The target is a bacterial protein containing a DUF1585 domain, and the sequence used here may represent just one domain of it. The site is largely helical, with some flanking loops, and mixes nonpolar side chains with polar and basic ones. The binder is a 70-residue minibinder that meets it mainly through its second and third helices and the loop that follows them.

Target sequence: MRKLKPTPRAAAQFSLTHIVLDGGAQTTAEAVDLLVNQLLRVSLSPQAREALISTLDEELGTAQLAQAESYMEHGLRVVAHLIMSSPQFQLA

Starting binder: SDEEEAREIFERAKAQAERILKEAKASGKASELVLRFLESYIRLLEEYYESGDKEGLASEARLAKFLSPV

Computed backbone of the complex, before any changes:
């Protein structure tokens, strides 16, 4: 089936949504923890973790991933970009 | 114009993402997931730009600033 109104092909082929859902995350906090684990080798401070969760909550409008499954990819990408901007990323 | 603005947004974000990807590859420390994510991000920007989706482009392109810790 050809897409006429795009979810871009790149997003369909590489999906942070798939990563967090396959990992069993149900909440934004769990999604943040999974992405941190996948992108870093070290833990974030509690303050940094809370900031990421708050950011994802704002992006999705809910803490429940099931309610955002159809649109959460962008919010997850925001969080991934933030994780990769952290000092801890450079240590990994 | 809208077209000129979209092109400038695209080119700036893509250039930043490509720079970070090159640095990540050169470091030898970036995981395969990090590299795949950055490559996917560049393709996403290209797809939004080529399709004329200025809203999607602007939404994704602003994330490039987070890839630069300075």
């Amino acid at each position: 089936m050809r897409k006429l109104k795009p979810t871009p092909r790149a997003a369909a082929q590489f999906s942070l949504t798939h990563i967090v859902l396959d990992g069993g995350a149900q909440t934004t906090a769990e999604a943040v923890d999974l992405l941190v684990n996948q992108l870093l080798r070290v833990s974030l401070s509690p303050q940094a973790r809370e900031a990421l969760i708050s950011t994802l909550d704002e992006e999705l409008g809910t803490a429940q991933l099931a309610q955002a499954e159809s649109y959460m990819e962008h919010g997850l990408r925001v969080v991934a970009h933030l994780i990769m901007s952290s000092p801890q990323f450079q240590l990994a | 114009s809208d077209e000129e603005e979209a092109r400038e947004i695209f080119e700036r974000a893509k250039a930043q993402a490509e720079r970070i990807l090159k640095e990540a590859k050169a470091s030898g420390k970036a995981s395969e997931l990090v590299l795949r994510f950055l490559e996917s991000y560049i393709r996403l920007l290209e797809e939004y730009y080529e399709s004329g989706d200025k809203e999607g482009l602007a939404s994704e392109a602003r994330l490039a600033k987070f890839l630069s810790p300075v």

All structures and changes in binding described here come from a computational model's assessment of predicted interfaces, not from measurement. Each mutant carries one or more swaps in the binder and is compared with the current lead, which is initially the starting design.

The first mutant is F37A, in helix 2, where the phenylalanine lies against the target's F14, L16, R77, A80, H81 and M84. Predicted affinity falls sharply, and the model no longer places the binder with confidence. The ring bridges parts of the target that are far apart in sequence, and a methyl group probably leaves that space unfilled.

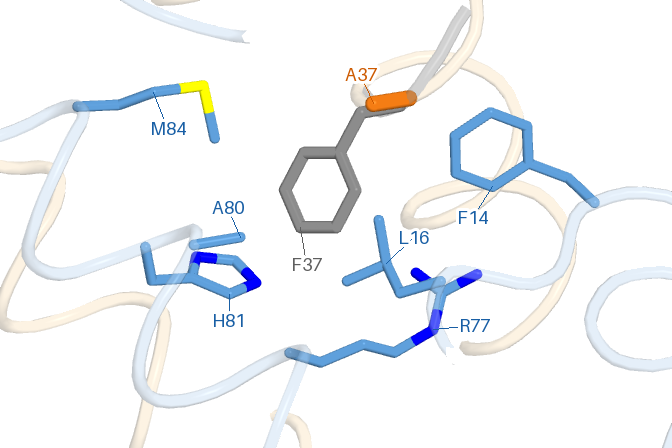
F37A overlaid on the earlier pose near target F14, L16, H81 and M84, with the old side chain gray, the new one orange and target residues blue. Dashes in these pictures mark polar contacts in a single prediction; only those that persist from model to model count as bonds in the text.

Further along helix 2, L44W replaces a leucine that rests on the target's P8 and R77. The swap is predicted to impair binding severely. No reliable complex emerges, but a plausible reading is that the large, rigid indole cannot fit the space that leucine occupies.

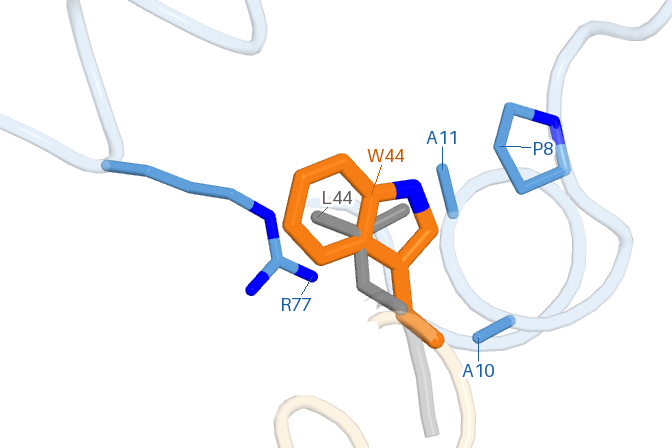
L44W, overlaid on the earlier pose, with target P8, A10, A11 and R77.

L44E puts an acid in place of the same leucine, between target P8 and R77. Predicted affinity falls, though less than with tryptophan, and the pose is again uncertain. Glutamate might in principle pair with the arginine, but any such benefit seems outweighed by the loss of nonpolar packing and the cost of burying a charge.

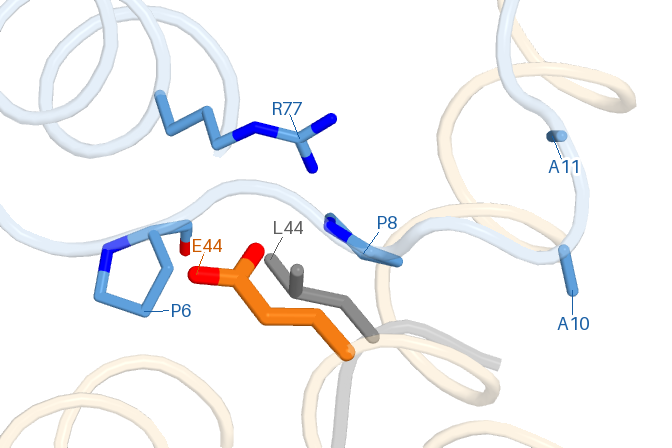
L44E with target P6, P8, A10, A11 and R77.

Near the start of helix 2, L33S removes a leucine in contact with the target's F14, Q38 and L39. A steep drop in predicted affinity follows, with no dependable binding pose. Serine is probably too small and too polar to cover this mostly hydrophobic patch.

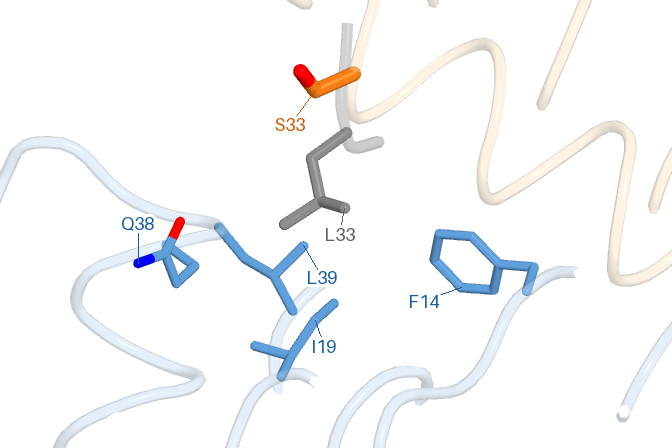
L33S, overlaid on the earlier pose, with target F14, I19, Q38 and L39.

In the binder's C-terminal loop, L67F exchanges a leucine that leans on target H81 and M84. Predicted affinity is essentially unchanged, and the swap is not kept. Phenylalanine touches the same residues, suggesting that the position has room for a ring but little to offer it.

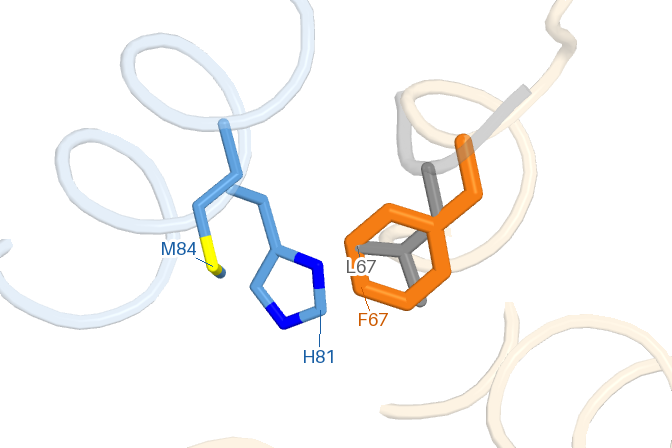
L67F beside target H81 and M84.

E60R reverses the charge of a helix 3 glutamate that hydrogen-bonds to the target's H74. This is predicted to impair binding greatly, and the binder's placement becomes uncertain. Arginine cannot accept a hydrogen bond as a carboxylate does, and its positive charge may also be unwelcome near target R77.

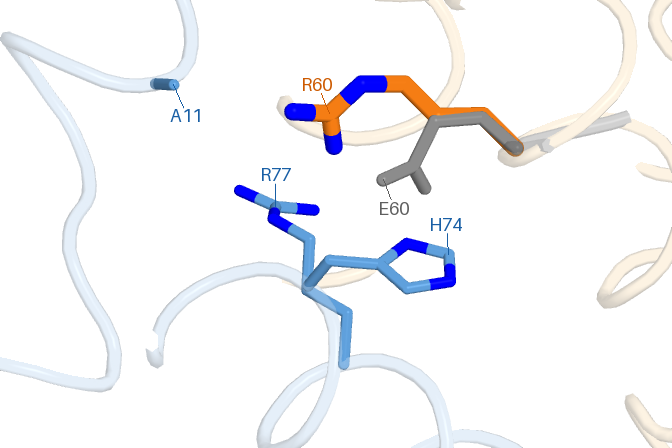
E60R, overlaid on the earlier pose, with target A11, H74 and R77.

Next door, S59K lengthens a serine that only grazes target H74. Predicted affinity rises, and this mutant becomes the current lead. The lysine now packs against that histidine, probably because its long aliphatic stem reaches a surface that serine cannot. The contrast with E60R suggests that a positive charge can be acceptable in this region, depending on what it replaces.

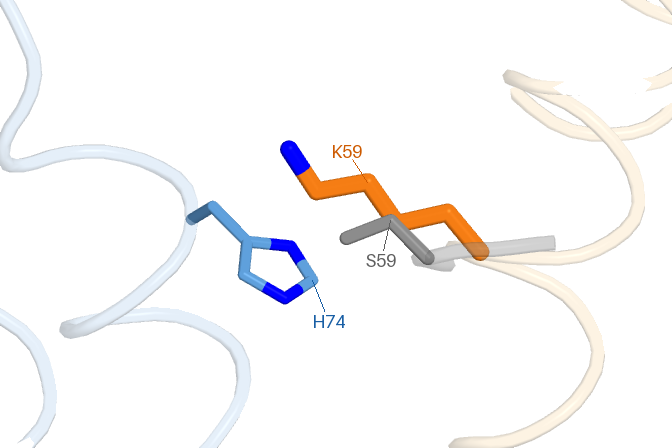
S59K next to target H74.

A30S adds a hydroxyl to an alanine in the loop before helix 2, which has only marginal contact with target R41. Predicted affinity holds steady, and alanine stays. The serine is just as peripheral, so its hydroxyl apparently finds nothing useful to do.

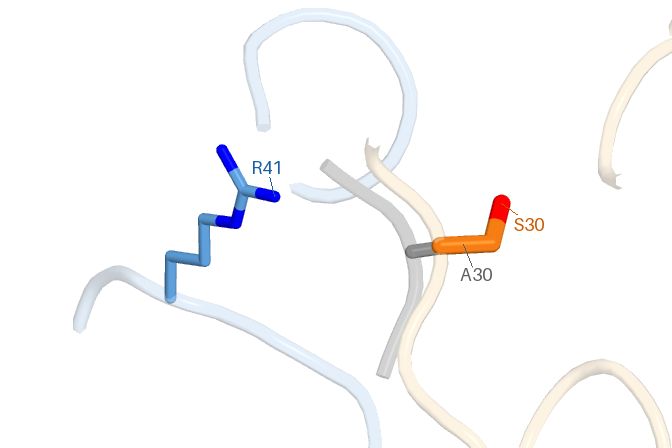
A30S near target R41.

L63F enlarges a helix 3 leucine that sits against the target's H74, R77, V78 and H81, with its backbone hydrogen-bonded to H81. Predicted affinity falls a long way. Phenylalanine keeps the packing on V78 and H81 but loses the other interactions, and binder F66 and L67 also come away from H81. A new salt bridge from binder D53 to target K5 does not compensate. The ring seems to be the wrong shape here, disturbing how the end of the binder is seated.

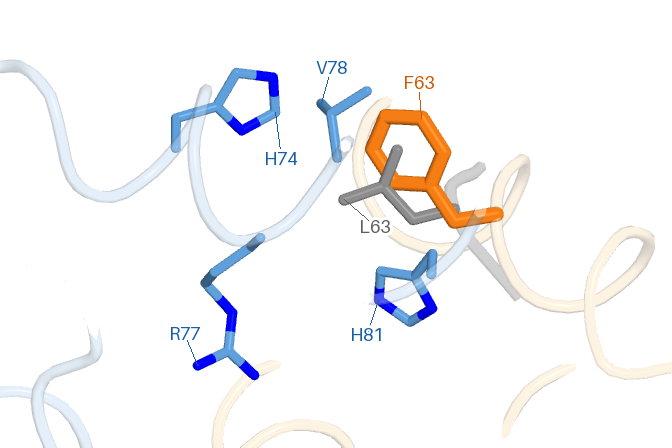
L63F among target H74, R77, V78 and H81.

L33F makes the same exchange at the leucine facing target F14, Q38 and L39. Predicted affinity rises markedly, and the swap joins S59K in the current lead. The ring retains those contacts and extends to target I19. Elsewhere, binder D53 forms a salt bridge with target K5, while binder S31 loses a hydrogen bond to the backbone of target Q38 and binder L63 leaves target R77. Taken with L33S, the result points to a hydrophobic patch that leucine only partly fills.

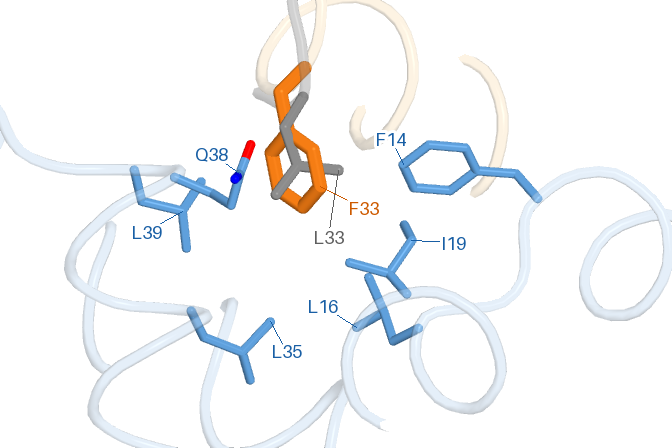
L33F with target F14, L16, I19, L35, Q38 and L39.

R43K is a conservative swap of a helix 2 arginine that just brushes target A10. The model predicts no appreciable change in binding, so arginine remains. Lysine makes equally slight contact, as would be expected at the rim of the interface.

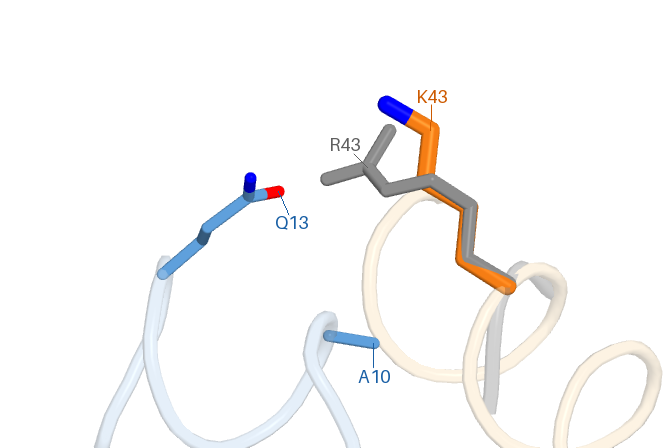
R43K near target A10 and Q13.

In R36S+L38Q+F66M, the arginine and leucine of helix 2 lie on target F14 and M84 respectively, and the loop phenylalanine covers target H81 and L82. Together the swaps are predicted to impair binding badly. Each new residue keeps its predecessor's partners, and binder L63 regains target R77, so the contacts alone do not explain the loss. A shorter side chain, a more polar one and the removal of a ring could each weaken the packing, but their effects cannot be separated.

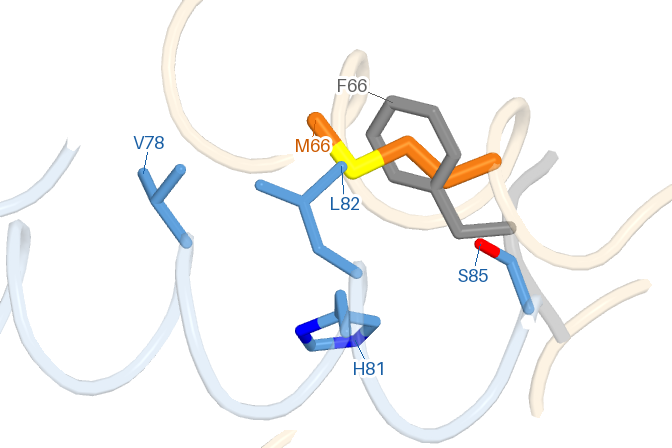
F66M with target V78, H81, L82 and S85.

F37Y+R43T+E60Q alters the phenylalanine now set against target F14, L16, A80, H81 and M84, the arginine at the edge of target A10, and the glutamate bonded to target H74. Predicted affinity drops far below that of the current lead. Tyrosine hydrogen-bonds to H81 and touches target R77 but loses A80, threonine packs on A10, and glutamine gives up the bond to H74. Binder S31 and L63 recover their earlier contacts. A hydroxyl in a snug hydrophobic site and the missing carboxylate are both possible causes, though neither is isolated. Evidently, new hydrogen bonds need not mean a better interface.

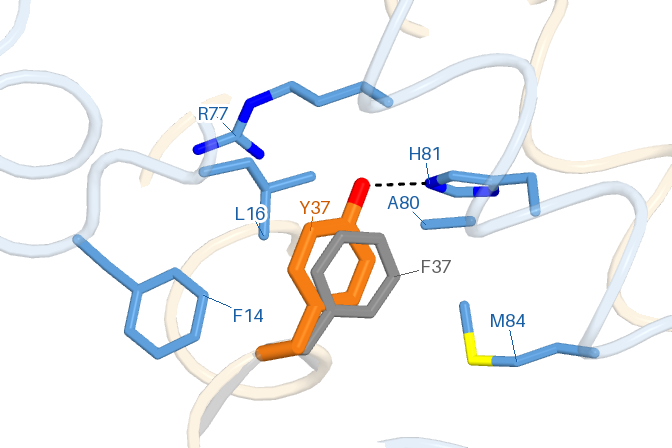
F37Y among target F14, L16, R77, A80, H81 and M84.

L44V shortens the leucine that spans target P8 and R77. The swap lowers predicted affinity. Valine still touches P8 and picks up target A10 and A11, but no longer reaches R77, and its branching near the backbone is less suited to a helix. With tryptophan and glutamate also disfavored, this position appears to need both the size and the nonpolar character of leucine.

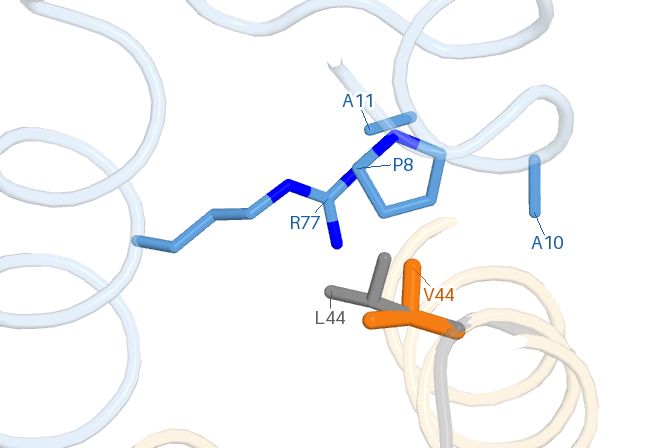
L44V with target P8, A10, A11 and R77.

R36L removes the charge from the arginine lying over target F14. Predicted affinity scarcely moves, and the swap is set aside. Leucine also packs on F14, which suggests that the contact does not depend on a positive charge. Further off, binder L63 regains target R77, while binder L44 and E47 lose target P8 and E47 drops its hydrogen bond to the backbone of target R9.

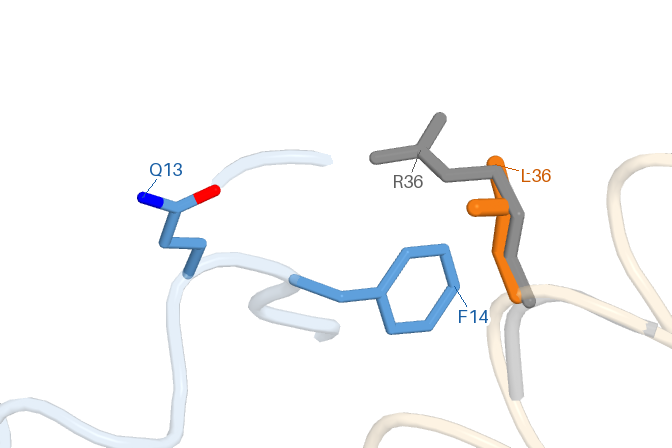
R36L beside target Q13 and F14.

S68N changes a serine in the C-terminal loop that hydrogen-bonds to target Q90. The mutant is level with the current lead in predicted affinity and does not replace it. Asparagine makes no persistent contact with the target, so the serine's bond, probably exposed to water, seems to be worth little.

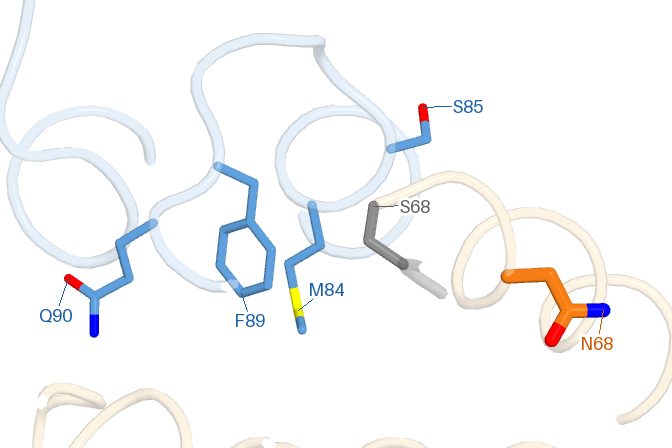
S68N near target M84, S85, F89 and Q90.

F33D places an acid where the phenylalanine meets target F14, I19, Q38 and L39. Predicted affinity falls heavily, and the model settles on no trustworthy pose. Aspartate both removes the ring and brings a charge to a hydrophobic surface, which fits the earlier result with serine.

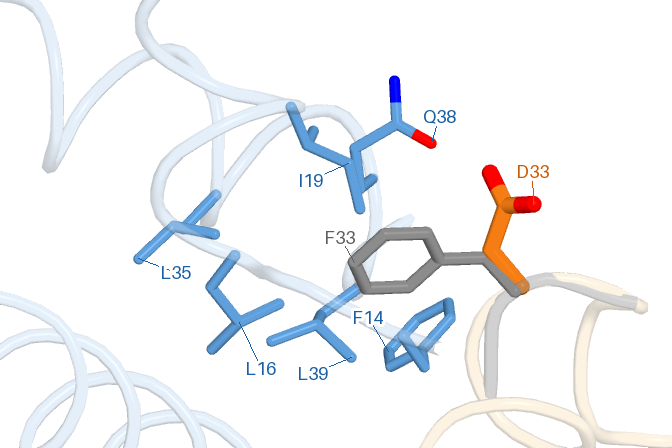
F33D, overlaid on the earlier pose, with target F14, L16, I19, L35, Q38 and L39.

F33R+E60D+F66Y changes that same phenylalanine, along with the glutamate bonded to target H74 and the ring on target H81 and L82. The combination is predicted to impair binding severely, and leaves the complex poorly defined. A charge at position 33 is a likely contributor, given F33D, but the shorter acid and the added hydroxyl may also matter.

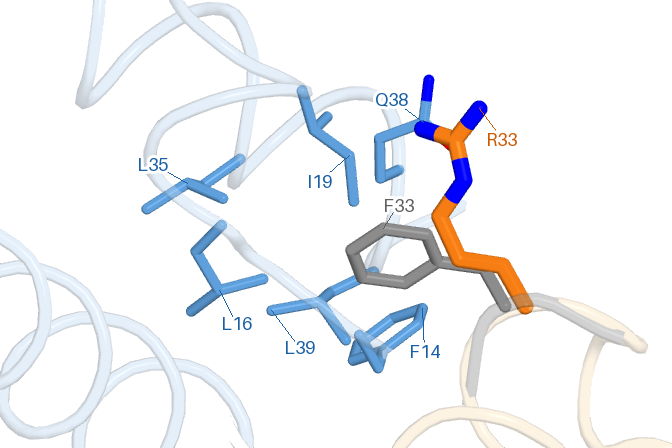
F33R, overlaid on the earlier pose, with target F14, L16, I19, L35, Q38 and L39.

I9E+R36Q+S68P involves a helix 1 isoleucine with no lasting target contact, the arginine on target F14, and the serine bonded to target Q90. Predicted affinity rises, and all three swaps pass into the current lead. The glutamate stays clear of the target and the glutamine keeps the contact with F14. Proline trades the hydrogen bond for packing on target M84, F89 and L91, while binder K29 gains contact with target A92. Proline's nonpolar ring, which may also stiffen the loop, offers an appealing explanation, but no mutant tests it alone.

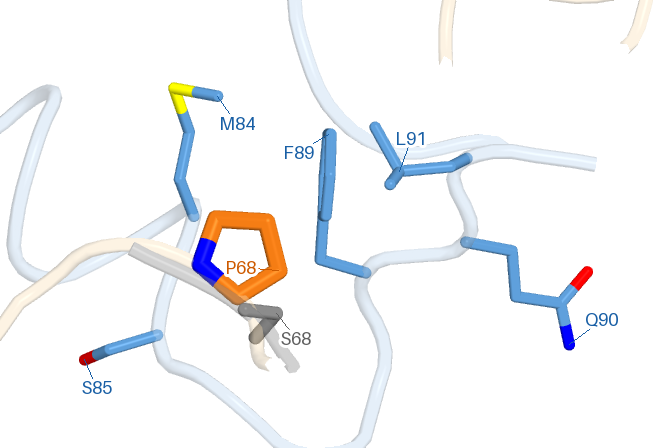
S68P with target M84, S85, F89, Q90 and L91.

This mutant is the best design overall. It carries I9E+L33F+R36Q+S59K+S68P, its interface is modelled with confidence, and its predicted affinity is far above that of the starting binder.

Final binder: SDEEEAREEFERAKAQAERILKEAKASGKASEFVLQFLESYIRLLEEYYESGDKEGLAKEARLAKFLPPV

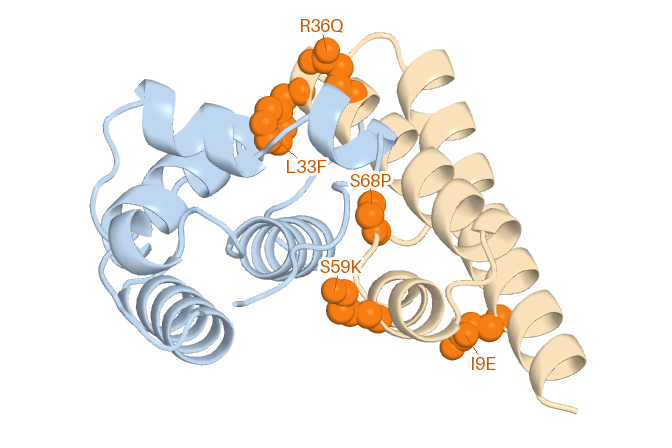
The whole final complex, with the target pale blue, the binder pale orange and the side chains that differ from the start as orange spheres.

The predictions favor a binder whose helix 2 presents well-fitted hydrophobic side chains: phenylalanine at 33 for the target's F14, L16, I19 and L39, phenylalanine at 37 between target F14 and M84, and leucine at 44 across target P8 and R77. On helix 3 they favor leucine at 63 against target V78 and H81, with glutamate at 60 hydrogen-bonding to target H74 and lysine at 59 packing on it. In the final model, binder S40 and E47 add hydrogen bonds to target R77 and the backbone of target R9 and A10, and binder F66 and P68 extend the nonpolar contact, although none of these is tested individually. Binder positions 30, 36, 43, 67 and 68 tolerate the single swaps tried. The predictions argue against small or charged residues at 33, truncation at 37, charge reversal at 60, and bulky rings at 44 or 63, so added bulk is favored only where the target has room for it.